Scientist: The target is acyl carrier protein from Corynebacterium massiliense: MSNDLEAQLKAHFNSDAAPADAPGNEPESTFAEVVQLVSKATGVSADDIERESSLEDLGATSLALIELTVRMEQEFGVRFEEKTAAGFTTVGEVVDYVDARRKQNQSAQS

The starting minibinder is: SEEVEEEFDKIVDELAEEFLEELSDKKIRKKFKKMFKTFKKLIKKLAREAPGGFSLEERMRYFQMFLPFFLVMAQ

The two are predicted to dock like this:
Amino acid sequence: MSNDLEAQLKAHFNSDAAPADAPGNEPESTFAEVVQLVSKATGVSADDIERESSLEDLGATSLALIELTVRMEQEFGVRFEEKTAAGFTTVGEVVDYVDARRKQNQSAQS
Amino acid sequence: SEEVEEEFDKIVDELAEEFLEELSDKKIRKKFKKMFKTFKKLIKKLAREAPGGFSLEERMRYFQMFLPFFLVMAQ
Repeated sequence: MSNDLEAQLKAHFNSDAAPADAPGNEPESTFAEVVQLVSKATGVSADDIERESSLEDLGATSLALIELTVRMEQEFGVRFEEKTAAGFTTVGEVVDYVDARRKQNQSAQS
Repeated sequence: SEEVEEEFDKIVDELAEEFLEELSDKKIRKKFKKMFKTFKKLIKKLAREAPGGFSLEERMRYFQMFLPFFLVMAQ
């Protein structure tokens, strides 16, 4: 009975779902978005990309890394520092960085 | 715009030439020249996809950000 209202709120898809629908569940959503960009930049299937995946092993080096970084800045509204962009090893590190920066940007835009 | 693209290309070419003069290894110099050329093409492509494009300042920021990557990747 107590969850009927939340079930009817599923029209607010992806934003307001209950325990997995908490507002702070953006790391998983950010993961999906980052994986799509990594896949586009490297040519690796999104299904083969995991948080533990090495960017170097996926081929996100040189030009692919540049393209990925620029696309993430444009798509997510975040800014990468030179040292930070060179310092990522895994997809999960990128996801966590982007998610944290998106939350910072939301707070700064009040 | 096409004017911003031409100005960026000129600036990158001038800076790249100055940088390349400091490199003595011909194989490394050739690799960097190719990477600079490809970088300019990539920025042009991405700017076309962005609404409003990239300003000269934004293009220069990306160039400066990725220059150390070129040094690492040239090895």

Colleague: Every structure and binding effect here is computed, not measured.

Scientist: True or false: swapping the binder's phenylalanine 39 to alanine, leucine 42 to glycine, phenylalanine 54 to leucine and phenylalanine 70 to tyrosine strengthens predicted binding.

Colleague: False; predicted binding gets far weaker, with no reliable pose. The original residues cover the target's Ile66, Glu67, Val70 and Gln74, so shrinking three of them probably strips away packing. The starting design remains the current lead.

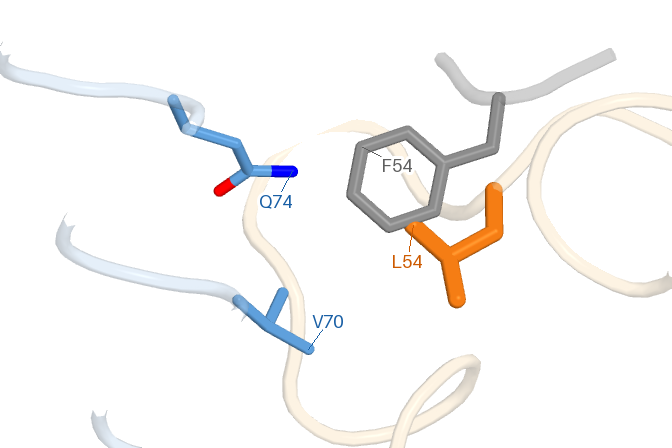
Phenylalanine 54 to leucine beside Val70 and Gln74, with old side chain gray, new orange and target residues blue. Here and below, any dashes link polar atoms that lie close in one sampled model; the text follows the consensus of the predictions, so the two can differ.

Scientist: If it acquires methionine 35 to glutamate, threonine 38 to glutamate, methionine 65 to isoleucine and phenylalanine 66 to tryptophan, which way does predicted binding move?

Colleague: Upward, most likely, making this the current lead. Glu35 and Trp66 both gain hydrogen bonds to the target's Ser62, Ile65 adds packing against its Ile66, and Glu38 keeps contact with its Leu63. The swaps share the credit.

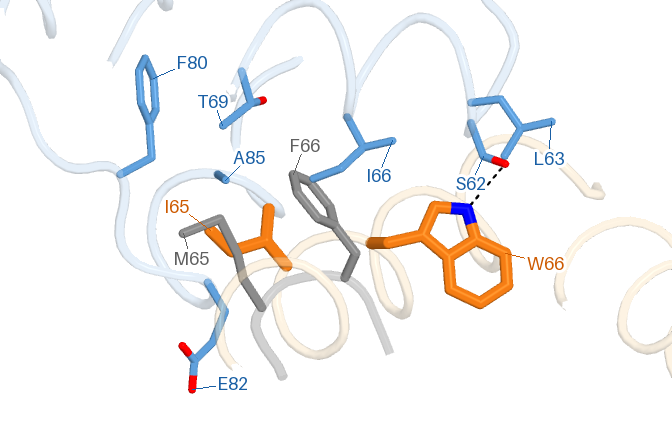
Methionine 65 to isoleucine and phenylalanine 66 to tryptophan near target Ser62, Ile66 and Glu82.

Scientist: What do leucine 42 to tyrosine and methionine 73 to tryptophan do?

Colleague: They weaken predicted binding. Tyr42 hydrogen-bonds to the target's Glu67 but leaves its Leu63, while Trp73 trades target Ser62 for Leu55 and Ala60. The binder's Leu46 also loses Glu67, so the added bulk may disturb the fit.

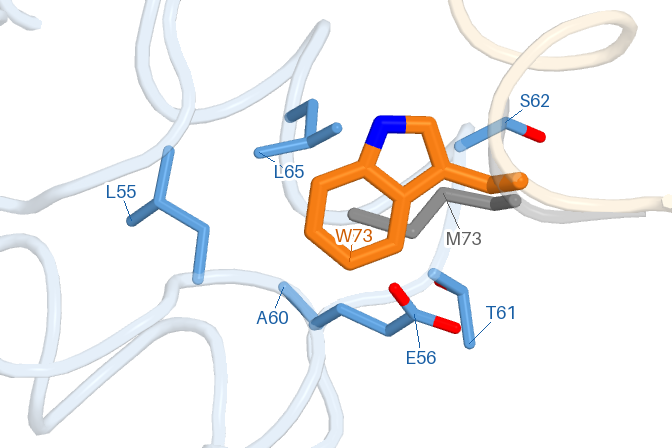
Methionine 73 to tryptophan near target Leu55, Ala60 and Ser62.

Scientist: What would you expect from isoleucine 65 to leucine with tryptophan 66 to phenylalanine?

Colleague: Expect weaker binding, likely. Leu65 keeps the target's Glu82 but loses its Ile66, and phenylalanine lacks the indole NH that can bond to target Ser62. That suggests at least one of the replaced residues matters.

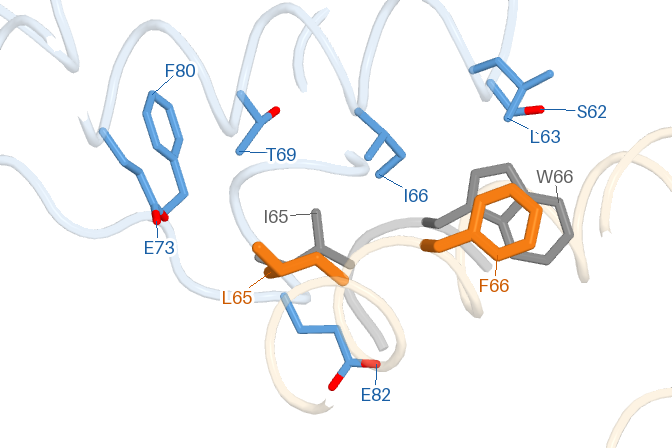
Isoleucine 65 to leucine and tryptophan 66 to phenylalanine near target Ser62, Ile66 and Glu82.

Scientist: Would glutamate 38 to lysine, leucine 42 to valine, leucine 46 to valine and glutamate 49 to glutamine hurt?

Colleague: Yes, they're predicted to hurt badly, and no convincing complex forms. Shorter valines may not reach the target's Leu63, Glu67 and Val70, and neutral glutamine cannot keep the salt bridge to its Arg71.

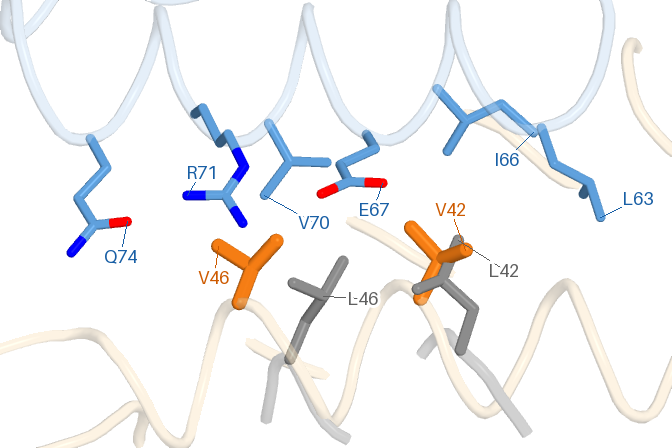
Leucines 42 and 46 to valine near target Glu67, Val70 and Arg71.

Scientist: Would valine 72 to proline be expected to raise or lower binding?

Colleague: Neither, most likely. Neither residue touches the target consistently. Proline can disrupt helices, but this one is near the binder's end, where that may matter little. The current lead stays.

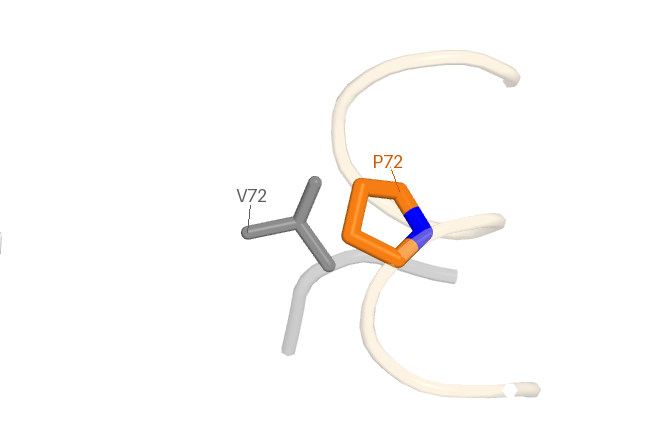
Valine 72 to proline, with the old binder laid onto the new pose and no target residue close enough to draw.

Scientist: True or false: phenylalanine 39 to leucine with leucine 46 to phenylalanine strengthens predicted binding.

Colleague: False; predicted binding falls sharply, leaving no trustworthy pose. Phe39 rests on the target's Ile66, and Leu46 on its Glu67 and Val70. Both replacements are hydrophobic, so shape may be the problem.

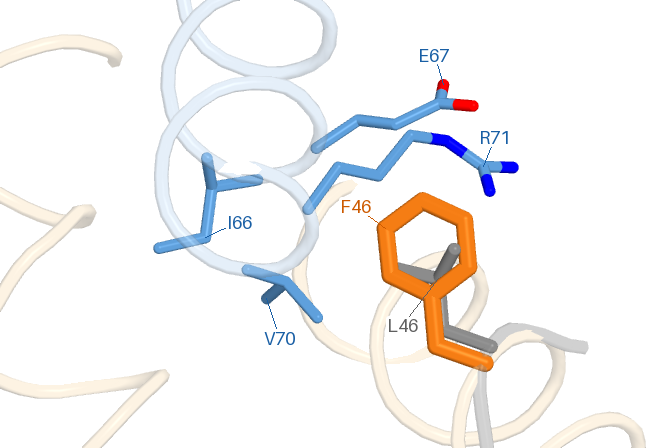
Leucine 46 to phenylalanine, laid onto the earlier pose, near target Glu67 and Val70.

Scientist: Suppose the current lead takes glutamate 38 to alanine, tyrosine 62 to phenylalanine, tryptophan 66 to glutamine and phenylalanine 69 to tyrosine. Which way does modelled binding go?

Colleague: Downward, most likely. Gln66 preserves the hydrogen bond to target Ser62, but Phe62 has no hydroxyl for target Glu73. Ala38 only grazes the target's Leu63, and Tyr69 loses its Leu65, Ile66 and Ala85, a nonpolar patch that may suit a hydroxyl poorly.

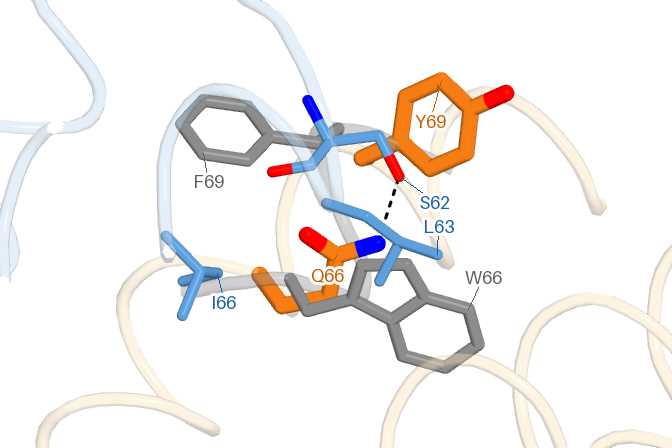
Phenylalanine 69 to tyrosine and tryptophan 66 to glutamine near target Ser62, Leu63 and Ile66, with the old binder laid onto the new pose.

Scientist: What do glutamate 49 to glutamine, arginine 61 to isoleucine, isoleucine 65 to serine and phenylalanine 69 to lysine do?

Colleague: They greatly weaken predicted binding. Salt bridges to the target's Arg71 and Glu73 vanish, as does the hydrogen bond to its Phe80 backbone. The binder's small Ser65 hardly reaches target Ile66 or Glu82, and Lys69 brings charge to the nonpolar patch.

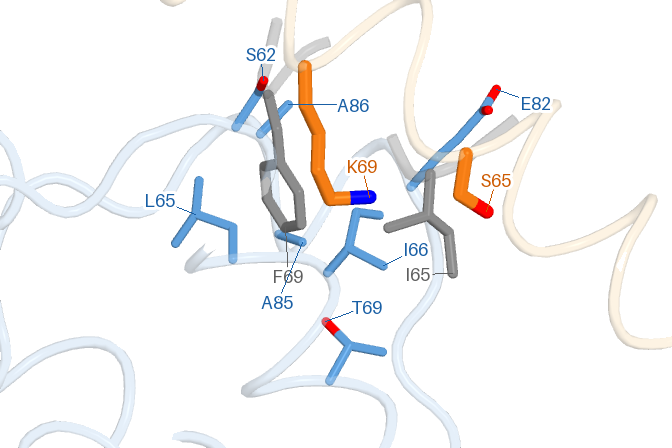
Phenylalanine 69 to lysine and isoleucine 65 to serine near target Leu65, Ile66 and Ala85.

Scientist: What would you expect from methionine 73 to glutamine?

Colleague: Expect roughly unchanged binding. Gln73 hydrogen-bonds to the side chain and backbone of target Ser62 but gives up packing on its Glu56 and Leu65, and the binder's Glu35 loses its own Ser62 bond. These may cancel, and methionine stays.

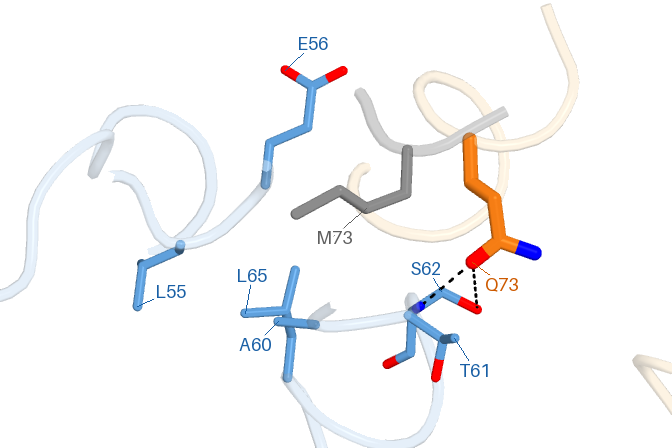
Methionine 73 to glutamine near target Thr61, Ser62 and Leu65.

Scientist: Would phenylalanine 69 to glycine hurt?

Colleague: Yes, it's predicted to. The ring covers the target's Ser62, Leu65, Ile66 and Ala85, whereas glycine just brushes Ser62. This position appears to need a side chain to bury that surface.

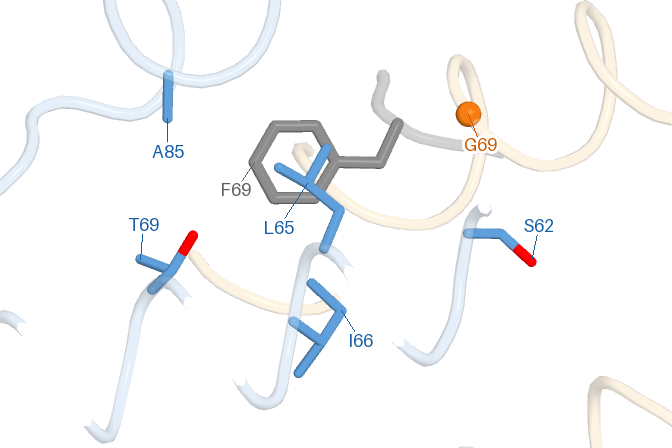
Phenylalanine 69 to glycine near target Ser62, Leu65, Ile66 and Ala85.

Scientist: Would arginine 61 to aspartate be expected to raise or lower binding?

Colleague: It's predicted to lower it drastically; no dependable pose remains. Arg61 pairs with the target's Glu73, lies against its Arg79 and hydrogen-bonds to its Phe80 backbone. Aspartate is short, cannot donate that bond and probably repels Glu73.

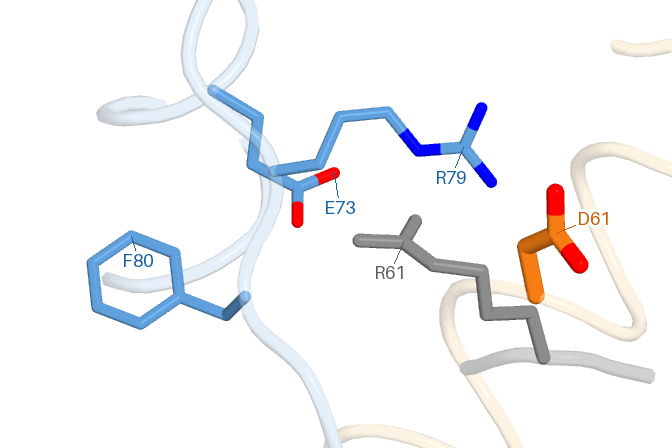
Arginine 61 to aspartate, laid onto the earlier pose, near target Glu73, Arg79 and Phe80.

Scientist: True or false: proline 68 to alanine strengthens predicted binding.

Colleague: True, predicted binding improves, and this becomes the current lead. The residue's contact merely shifts from the target's Ala86 to its Glu82, which explains little. Alanine may steady the binder's third helix by restoring a backbone hydrogen bond.

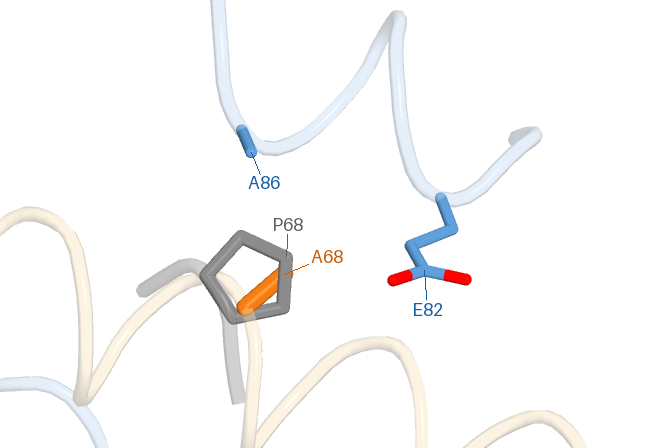
Proline 68 to alanine near target Glu82 and Ala86.

Scientist: If it acquires leucine 42 to threonine, where does computed binding move?

Colleague: Probably nowhere. Threonine makes only slight contact with the target's Glu67, where leucine packs, but the binder's Lys45 gains a salt bridge there, perhaps compensating. Leucine stays.

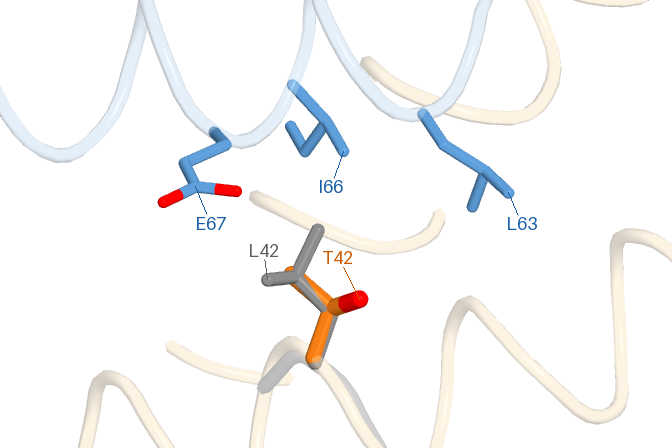
Leucine 42 to threonine near target Leu63, Ile66 and Glu67.

Scientist: What do phenylalanine 19 to glutamine and phenylalanine 69 to isoleucine do?

Colleague: They strengthen predicted binding, so both join the current lead. Position 19 has no lasting target contact either way. Ile69 loses the target's Ile66 but keeps its Ser62, Leu65, Ala85 and Ala86, so a ring seems unnecessary. The binder's Glu58 also gains a salt bridge to target Arg79. Neither swap can be credited alone.

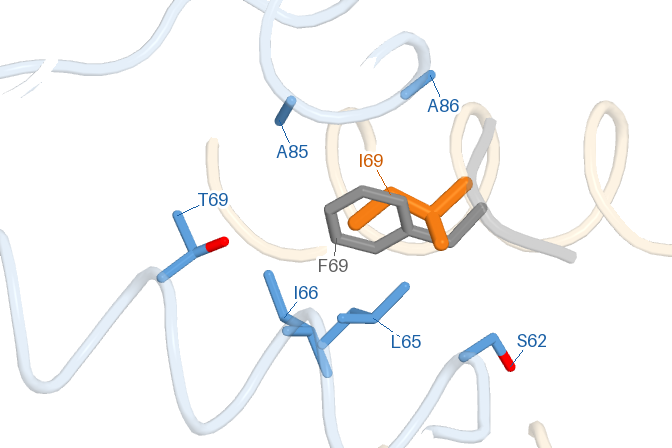
Phenylalanine 69 to isoleucine near target Leu65, Ala85 and Ala86.

Scientist: What would you expect from phenylalanine 39 to tryptophan, arginine 61 to lysine, isoleucine 65 to valine and isoleucine 69 to valine?

Colleague: Expect much weaker binding, likely. Lys61 keeps the bonds to the target's Glu73 and Phe80 but leaves its Arg79, and Val69 loses its Ala85. Trp39 and Val65 keep their partners, so the contacts only partly explain so large a drop.

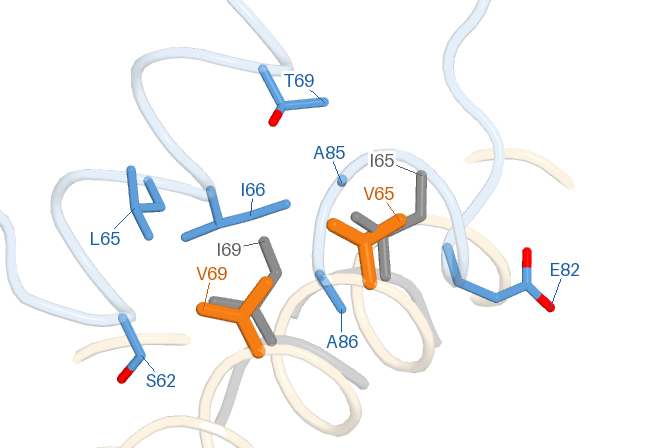
Isoleucines 65 and 69 to valine near target Ile66, Glu82 and Ala85.

Scientist: Would leucine 42 to phenylalanine, leucine 46 to asparagine, alanine 68 to glutamate and isoleucine 69 to proline hurt?

Colleague: Yes, severely, by prediction. Phe42 adds the target's Ile66 and Val70, and Glu68 pairs with its Lys83. But Asn46 scarcely reaches the target, Pro69 loses the nonpolar patch and may bend the helix, and the binder's Glu49 loses its salt bridge to target Arg71.

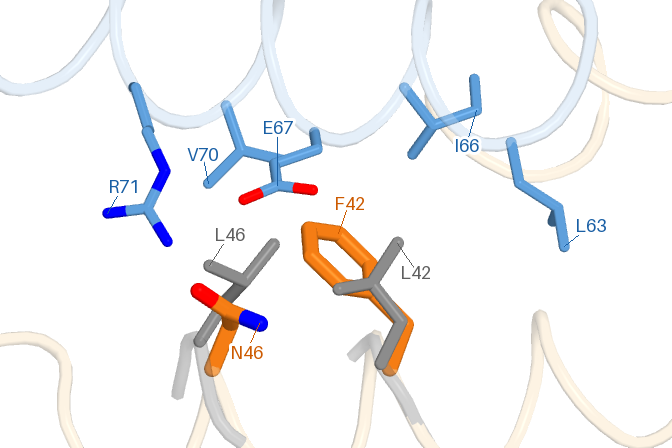
Leucine 42 to phenylalanine and leucine 46 to asparagine near target Glu67, Val70 and Arg71.

Scientist: Which candidate comes out best overall?

Colleague: The one carrying Gln19, Glu35, Glu38, Ile65, Trp66, Ala68 and Ile69. It has a confidently modelled interface and far better predicted binding than the start: SEEVEEEFDKIVDELAEEQLEELSDKKIRKKFKKEFKEFKKLIKKLAREAPGGFSLEERMRYFQIWLAIFLVMAQ

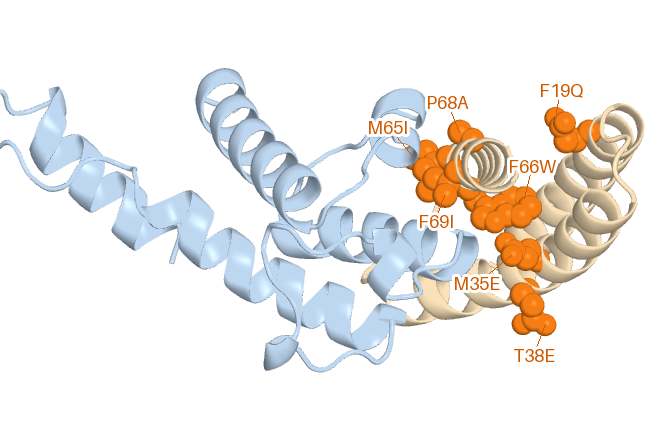
The final complex, with target pale blue, binder pale orange and side chains changed from the start as orange spheres.

Scientist: So what does this target want from a binder?

Colleague: The predictions favor close hydrophobic packing from the binder's second and third helices: Phe39, Leu46, Tyr62, Ile65 and Trp66 over the target's Ile66 and Val70, and Ile69 on its Leu65, Ala85 and Ala86. Around that core, they favor Arg61 and the Tyr62 hydroxyl facing target Glu73, acidic Glu49 and Glu58 facing its Arg71 and Arg79, and hydrogen-bond partners such as Glu35 and Trp66 for its Ser62. Several of these preferences rest on grouped swaps.

Binder positions 42, 72 and 73 each tolerate a swap. The clearest things to avoid are aspartate at 61, glycine at 69 and proline at 68. Candidates that shrink or reshape several packing residues at once are also often predicted to bind worse.